# Antibody Fv designs against a molybdopterin synthase sulfur carrier subunit

A loop histidine flanked by arginines marks this site on the molybdopterin synthase sulfur carrier subunit from Eubacteriales. All structures and binding outcomes here are computed, and none comes from an assay.

Target: MSGGGCMVTVKIFGVARLRAGTGTFRCDENEVKNIDGLLNRIPNTTRKEAKDLVVLVNGNPAGRHRSLKDGDEVALLAPAGGG

Starting Fv: VH: QVQLQQSGAELVKPGASVKLSCKASGYTDDYNEIYWVKQRPGQGLEWIGEIDLDDGDTNFNEKFKSKATLTVDKSSSTAYMQLSSLTSEDSAVYYCTRADYGGYWGQGTLVTVSA VL: DIQMTQSPASLSVSVGETVTITCRASENIYNSLAWYQQKQGKSPQLLVYAASNLADGVPSRFSGSGSGTQYSLKINSLQSEDFGSYYCQHNTFDSLTFGGGTKLEIK

Here is the predicted structure of the unmutated complex.
């Protein structure tokens, strides 16, 4: 059975959650190897919008090039308020 | 299977410019960016910068910001790097690689700057 | 920008030996570090990502470890095909920096 792919859990907070229409989703690590690839997979969110999000992987700051592996938890937060 | 095919070797004079290409094929839609890496003979790897094949956004190592210009032809999935005002310090192999941390590398393009 | 200091610059060792190559980052990189192998005349190939995860197809004699600013690549029981150059690279934020490299030569 080939259904046991690697999974990354994504949690979305703040106004980004409202835009996405969900607070969580999962990605197959075989399809997404790093944060940059993940930015293409956020519901109802363009890549341009996604590039502005603050990213934590397993609670630690991460940039777009950060590698992802099975069991990683990604938190996506809107940047601090406007200006 | 993703493949990155780079343009052929270049022999150029000091002060000239050269434009290198990197054609991506075997596309997966998980990644949009192409990185460029420099390696002088017998020396290590240096990241030059990257370009998003979809929207053309660039991000550069500050050291190379005035040396390299990155462009993209989206219709052909081809990234280009122009190196300007060439000196002997620019003689190197230049690689393109995909933003999955070196899963796919081009074969490299040798640039030789000689008077 | 984050600076990567890799040591040693070169090693002369025999098949069967165990080696450790180290990389120090100028600030915390949160385990977002890769190791590459480059054989002479070839493109680099990924060995380790996220500090300790082996890339597909990499033999188990390779292992990565570390945290914070200090990271290591260990090669147990060297094989003849392991000679070449090794590079660390951070990928935590928007910039990427390679270490200076370690040339691993047969003794």
């Amino acid at each position: 059975m080939s259904g046991g792919g690697c999974m990354v859990t994504v949690k979305i907070f703040g106004v980004a959650r409202l835009r996405a229409g969900t607070g969580t989703f999962r990605c197959d690590e075989n399809e997404v190897k790093n944060i940059d690839g993940l930015l293409n997979r956020i519901p109802n969110t363009t890549r341009k919008e996604a590039k502005d999000l603050v990213v934590l992987v397993n609670g630690n700051p991460a940039g777009r090039h950060r590698s992802l592996k099975d069991g990683d938890e990604v938190a996506l937060l809107a940047p601090a308020g406007g200006g | 299977q993703v493949q990155l095919q780079q343009s052929g070797a270049e022999l150029v004079k000091p002060g000239a410019s050269v434009k290198l290409s990197c054609k991506a094929s075997g596309y997966t839609d998980d990644y949009n960016e192409i990185y460029w890496v420099k390696q002088r003979p017998g020396q290590g790897l240096e990241w030059i910068g990257e370009i998003d094949l979809d929207d053309g956004d660039t991000n550069f190592n500050e050291k190379f910001k005035s040396k390299a210009t990155l462009t993209v032809d989206k219709s052909s999935s081809t990234a280009y790097m122009q190196l300007s005002s060439l000196t002997s310090e620019d003689s190197a192999v230049y690689y393109c690689t995909r933003a999955d941390y070196g899963g796919y590398w081009g074969q490299g393009t040798l640039v030789t700057v000689s008077a | 920008d984050i600076q990567m200091t890799q040591s040693p610059a070169s090693l002369s060792v025999s098949v069967g030996e165990t080696v450790t190559i180290t990389c120090r980052a100028s600030e915390n990189i949160y385990n977002s570090l890769a190791w590459y192998q480059q054989k002479q005349g070839k493109s680099p190939q990924l060995l380790v990502y996220a500090a300790s995860n082996l890339a597909d197809g990499v033999p188990s004699r390779f292992s990565g470890s570390g945290s914070g600013t200090q990271y290591s690549l260990k090669i147990n029981s060297l094989q003849s095909e392991d000679f070449g150059s090794y590079y660390c690279q951070h990928n935590t934020f928007d910039s990427l920096t390679f270490g200076g490299g370690t040339k691993l030569e047969i003794k």

Numbering runs sequentially along each chain. The starting Fv, the first working design, surrounds that histidine, target His65, while acidic heavy residues meet target Arg41, Arg47, Lys51 and Arg64.

Design 1. In this model, light Phe93 to Tyr with light Asp94 to Thr appears to weaken binding. Tyr93 rests on target Pro61 as Phe did, and Thr94 loses a faint contact with target Arg64. Removing an acid near arginine may be the cost.

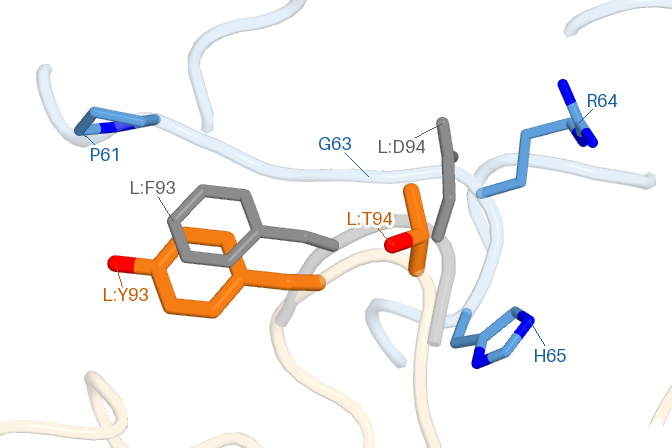
Light Phe93 to Tyr and Asp94 to Thr beside target Pro61, Gly63, Arg64 and His65, with old side chains gray, new ones orange and target residues blue. Only one of the repeated predictions is pictured each time, with dashes for its possible hydrogen bonds; a bond that most other predictions lack is treated as absent in the text.

Design 2. Relative to the working design, heavy Tyr101 to Asp, light Thr92 to Gly and light Phe93 to Asn strengthen the predicted association. Position 101 moves from target Ser67 to Lys33, a plausible partner for an acid. Gly92 keeps the backbone hydrogen bond to target Gly63, while Asn93 leaves Pro61. All three carry forward, their separate effects unknown.

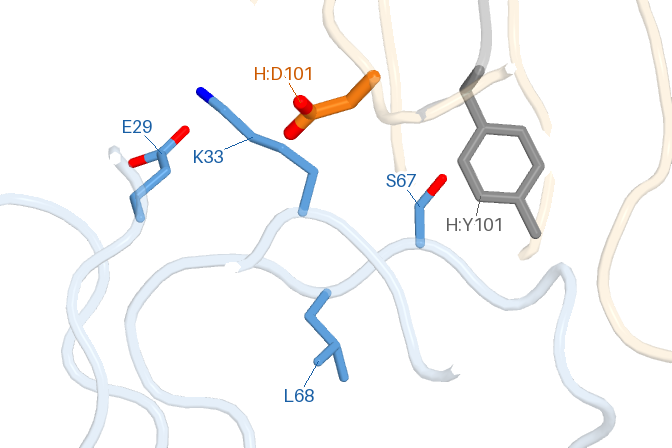
Heavy Tyr101 to Asp near target Glu29, Lys33, Ser67 and Leu68, with the old binder laid onto the new pose.

Design 3. Following heavy Asp100 to Leu and light Tyr49 to Thr, the target is expected to be bound far less well. Leu100 gains a backbone hydrogen bond to target Asn34, but Thr49 loses the tyrosine's hydrogen bond to target Glu29 and its packing against Glu29 and Lys69. Threonine is probably too short.

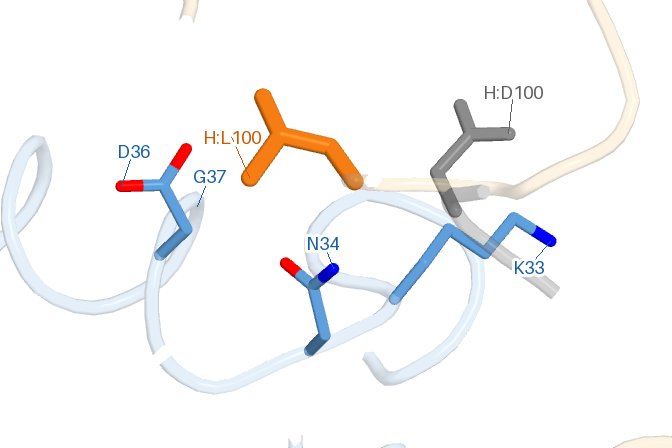
Heavy Asp100 to Leu near target Lys33, Asn34, Asp36 and Gly37.

Design 4. Heavy Asp100 to Glu with light Ser32 to Trp appears to leave the modelled binder far worse. Ser32 had hydrogen-bonded to target Arg66. Tryptophan may crowd that spot, but the placement is too uncertain to read new contacts.

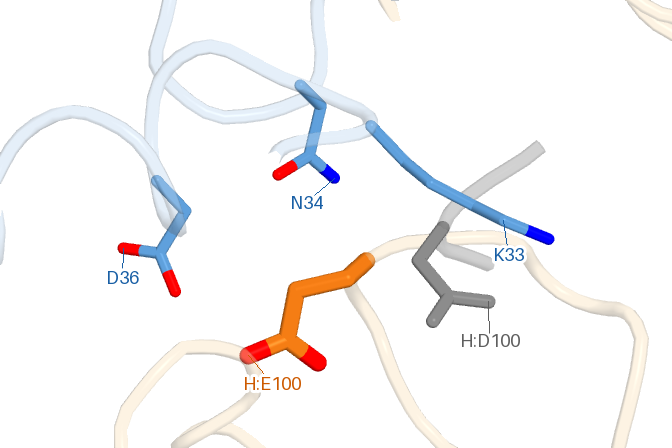
Heavy Asp100 to Glu near target Lys33, Asn34 and Asp36.

Design 5. Heavy Asp100 to Tyr and heavy Asp101 to Tyr weaken the predicted association. Both rings lie against target Lys33, and Tyr100 also meets Asn34. The added packing may not repay the loss of negative charge beside a lysine.

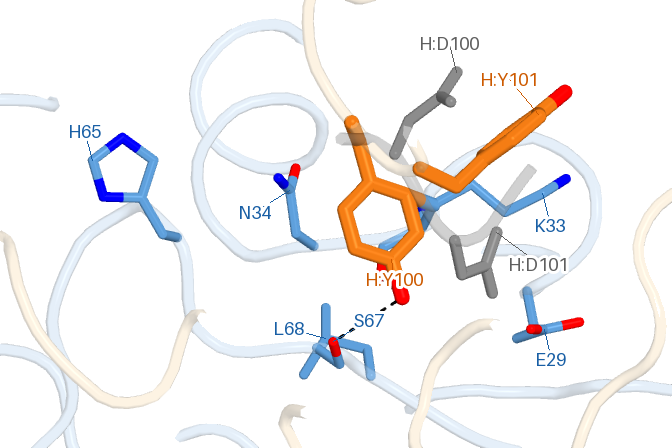
Heavy Asp100 and Asp101, each changed to Tyr, near target Lys33, Asn34 and His65.

Design 6. After heavy Asp29 to Lys and light Asn93 to Arg, the target should be bound about as well, by prediction. Lys29 loses a marginal contact with target Asn40, and Arg93 only grazes target Gly63 and His65, as Asn did. Both seem peripheral here, and the working design stands.

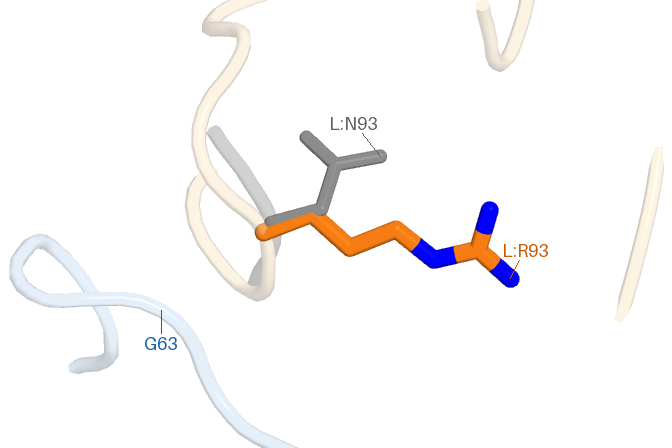
Light Asn93 to Arg beside target Gly63.

Design 7. In this model, heavy Asp29 to Leu, heavy Asn59 to Glu and light Asp94 to Ile appear to make binding far worse. Glu59 gains a salt bridge to target Arg64, while Leu29 and Ile94 shed only faint contacts and heavy Tyr31 leaves target Lys33. These shifts do not explain so large a drop.

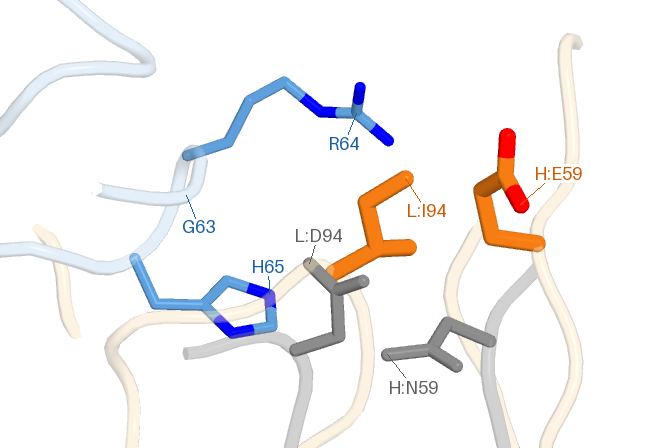
Light Asp94 to Ile and heavy Asn59 to Glu near target Gly63, Arg64 and His65.

Design 8. Heavy Glu33 to Tyr with light Asn31 to Asp strengthens the predicted association. Glu33 paired with target Arg64 but sat against the like-charged target Asp36. Tyrosine removes that repulsion, packs against both, and hydrogen-bonds to Lys51 and Arg64. Asp31 has no lasting contact, so Tyr33 is the likelier cause, though untested alone. Both carry forward.

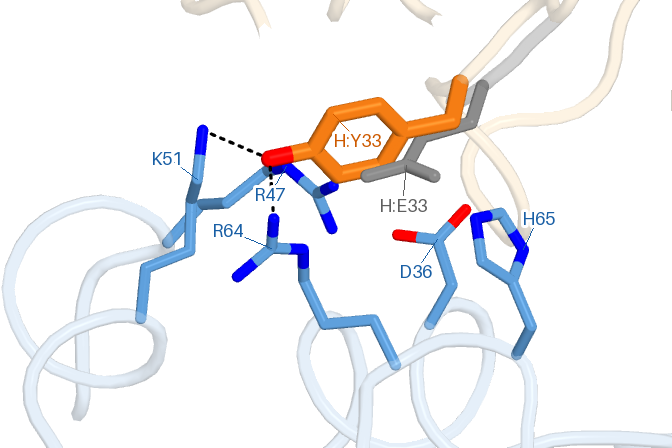
Heavy Glu33 to Tyr among target Asp36, Arg47, Lys51, Arg64 and His65.

Design 9. Following heavy Tyr33 to Asp and light Asn91 to Arg, the target is predicted to be bound less well. Asp33 forms salt bridges with target Arg47 and Arg64 but puts an acid beside Asp36 again. Arg91 still lies against target His65, without Asn's hydrogen bonds to Ser67 and the Arg66 backbone.

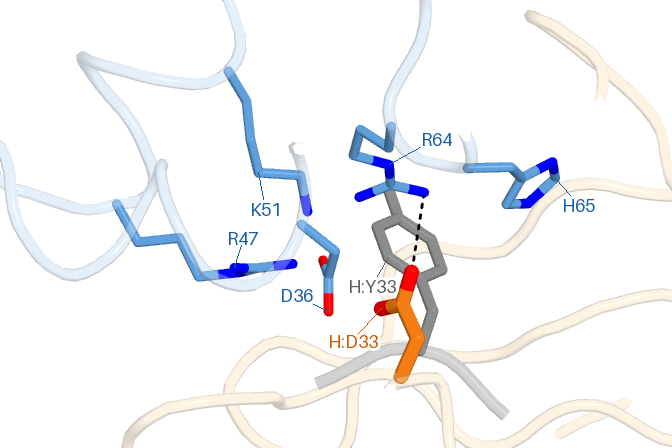
Heavy Tyr33 to Asp among target Asp36, Arg47, Lys51, Arg64 and His65.

Design 10. Heavy Tyr31 to Ser with heavy Tyr35 to His appears to leave the modelled binder better. Tyr31 lay along target Lys33, Asn34 and Gly37, whereas the smaller serine hydrogen-bonds to Asp36. His35 keeps the packing against target His65, which heavy Tyr33 now joins. Less bulk may allow a closer fit, and both edits carry forward.

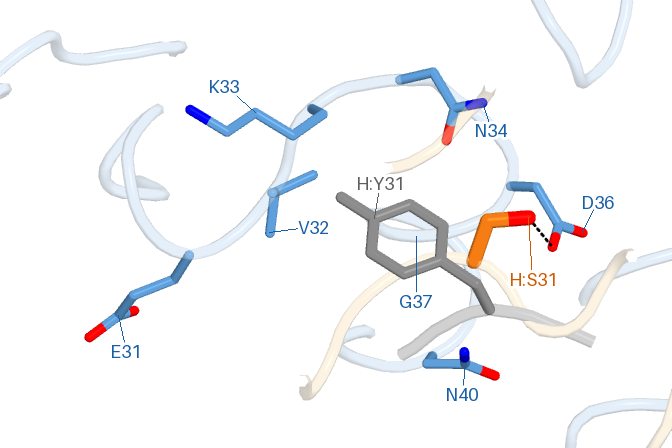
Heavy Tyr31 to Ser near target Lys33, Asn34, Asp36, Gly37 and Asn40.

Design 11. Heavy Asp30 to Asn and heavy Ser31 to Trp leave the predicted association about the same. Asn30 loses a backbone hydrogen bond to target Asn40, and Trp31 gives up target Asp36. A new bond from heavy Asn32 to target Arg47 may compensate. Neither edit is kept.

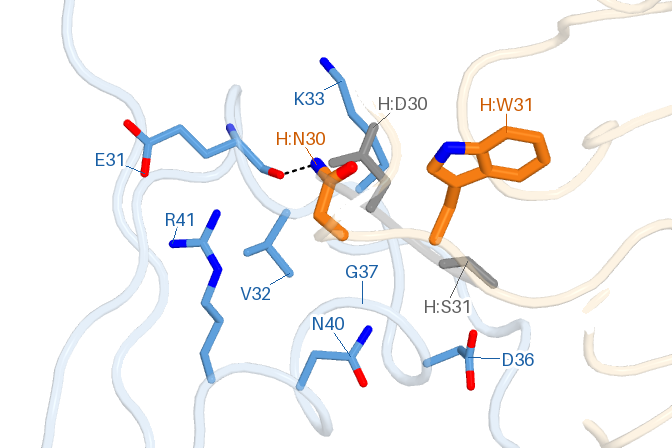
Heavy Asp30 to Asn and Ser31 to Trp near target Asp36, Gly37, Asn40 and Arg41.

Design 12. With light Tyr49 to Leu and light Asn91 to Gln, the target is expected to be bound far less well. Leu49 loses target Glu29. Gln91 retains target His65 and Arg66 but drops the bond to Ser67. The echo of design 3 suggests that Tyr49's reach and hydroxyl matter.

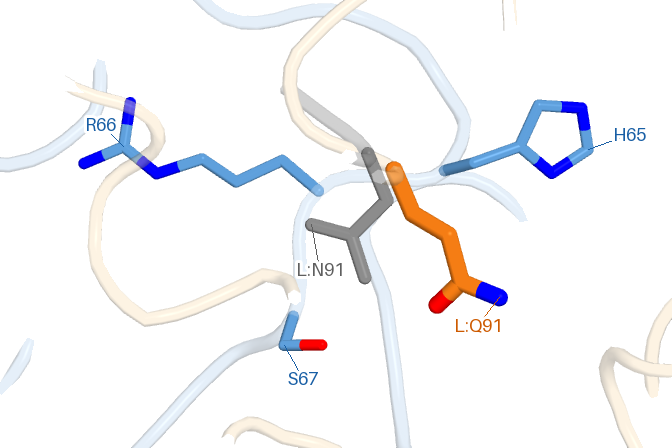
Light Asn91 to Gln beside target His65, Arg66 and Ser67.

Design 13. In this model, light Asn91 to Lys with light Asp94 to Arg appears to leave binding no better or worse. Lys91 keeps only its packing against target His65, and Arg94 trades a salt bridge with target Arg64 for like-charge proximity. Heavy Asp57 picks up Arg64, but the contacts hardly explain this tolerance. The working design stands.

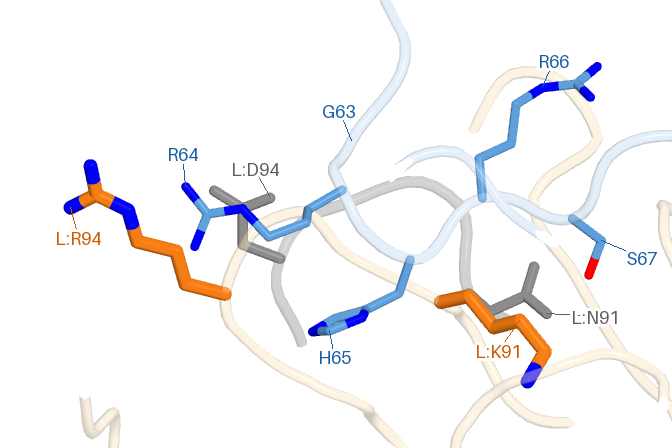
Light Asn91 to Lys and Asp94 to Arg near target Gly63, Arg64, His65, Arg66 and Ser67.

Design 14. Heavy Tyr33 to Gln and heavy Asp100 to Gln weaken the predicted association. Gln33 hydrogen-bonds to target Asp36 but gives up Lys51, Arg64 and His65. Asp100, which in the working design bonds to target Asn34 and His65, loses His65 on becoming Gln. Both edits plausibly loosen the hold on the histidine.

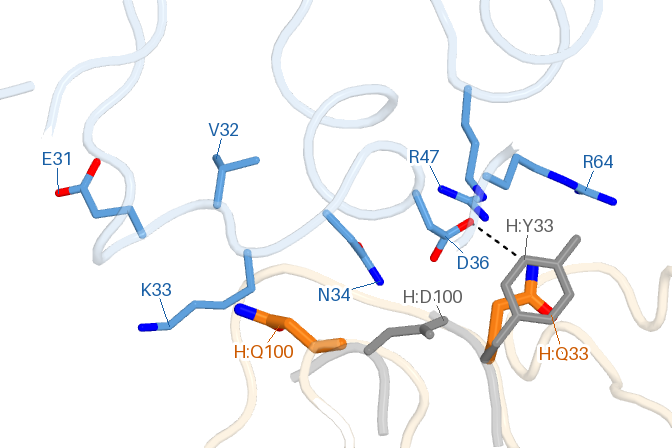
Heavy Tyr33 and Asp100, each changed to Gln, near target Lys33, Asn34, Asp36 and Arg64.

Design 15. Following light Tyr30 to Trp, light Asn53 to Ser and light Asn91 to Lys, the target is predicted to be bound less well. Trp30 adds packing on target Pro61 but loses a backbone bond to Arg66, and Ser53 scarcely reaches target Lys69. Lys91 again loses its hydrogen bonds, but design 13 tolerated that, so the other edits may contribute.

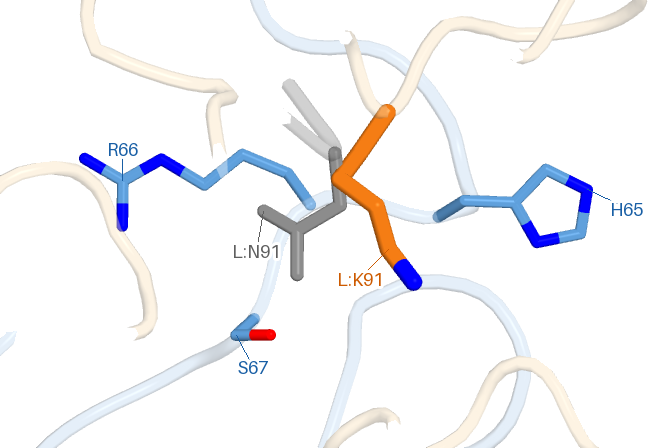
Light Asn91 to Lys beside target His65, Arg66 and Ser67.

Design 10 is the best overall, predicted to bind far better than the start, with a moderately confident interface. It carries heavy Ser31, Tyr33, His35 and Asp101, and light Asp31, Gly92 and Asn93.

Final Fv: VH: QVQLQQSGAELVKPGASVKLSCKASGYTDDSNYIHWVKQRPGQGLEWIGEIDLDDGDTNFNEKFKSKATLTVDKSSSTAYMQLSSLTSEDSAVYYCTRADDGGYWGQGTLVTVSA VL: DIQMTQSPASLSVSVGETVTITCRASENIYDSLAWYQQKQGKSPQLLVYAASNLADGVPSRFSGSGSGTQYSLKINSLQSEDFGSYYCQHNGNDSLTFGGGTKLEIK

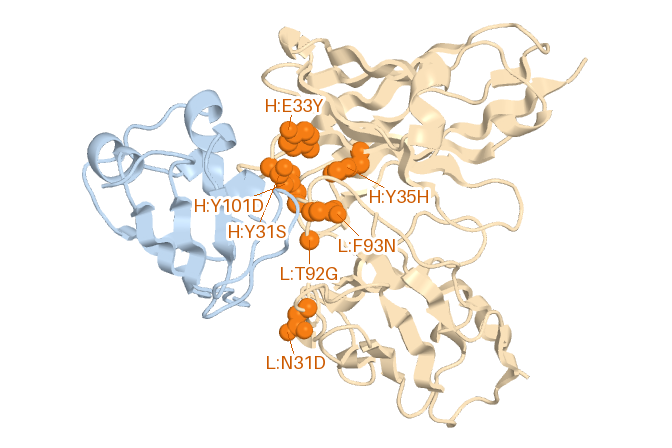
The final complex, with the target pale blue, the binder pale orange and side chains that differ from the start as orange spheres.

The predictions favor enclosing target His65 with heavy Tyr33, His35, Glu50 and Asp100 and light Asn91 and Leu96. Heavy Asp52, Asp55 and Asp57 supply negative charge for target Arg47 and Lys51, although these acids are never varied. Heavy position 33 appears to need a neutral ring with a hydroxyl, able to sit between target Asp36 and the basic residues. Light Tyr49 is worth keeping against target Glu29, as is heavy Asp100, since every design replacing either fares worse, always alongside another edit.

Heavy position 31 and light positions 91, 93 and 94 show some tolerance, depending on accompanying edits. The predictions argue against an acid beside target Asp36, against stripping the acids near Lys33, and tentatively against bulk at light position 32. A new salt bridge alone does not ensure better predicted binding.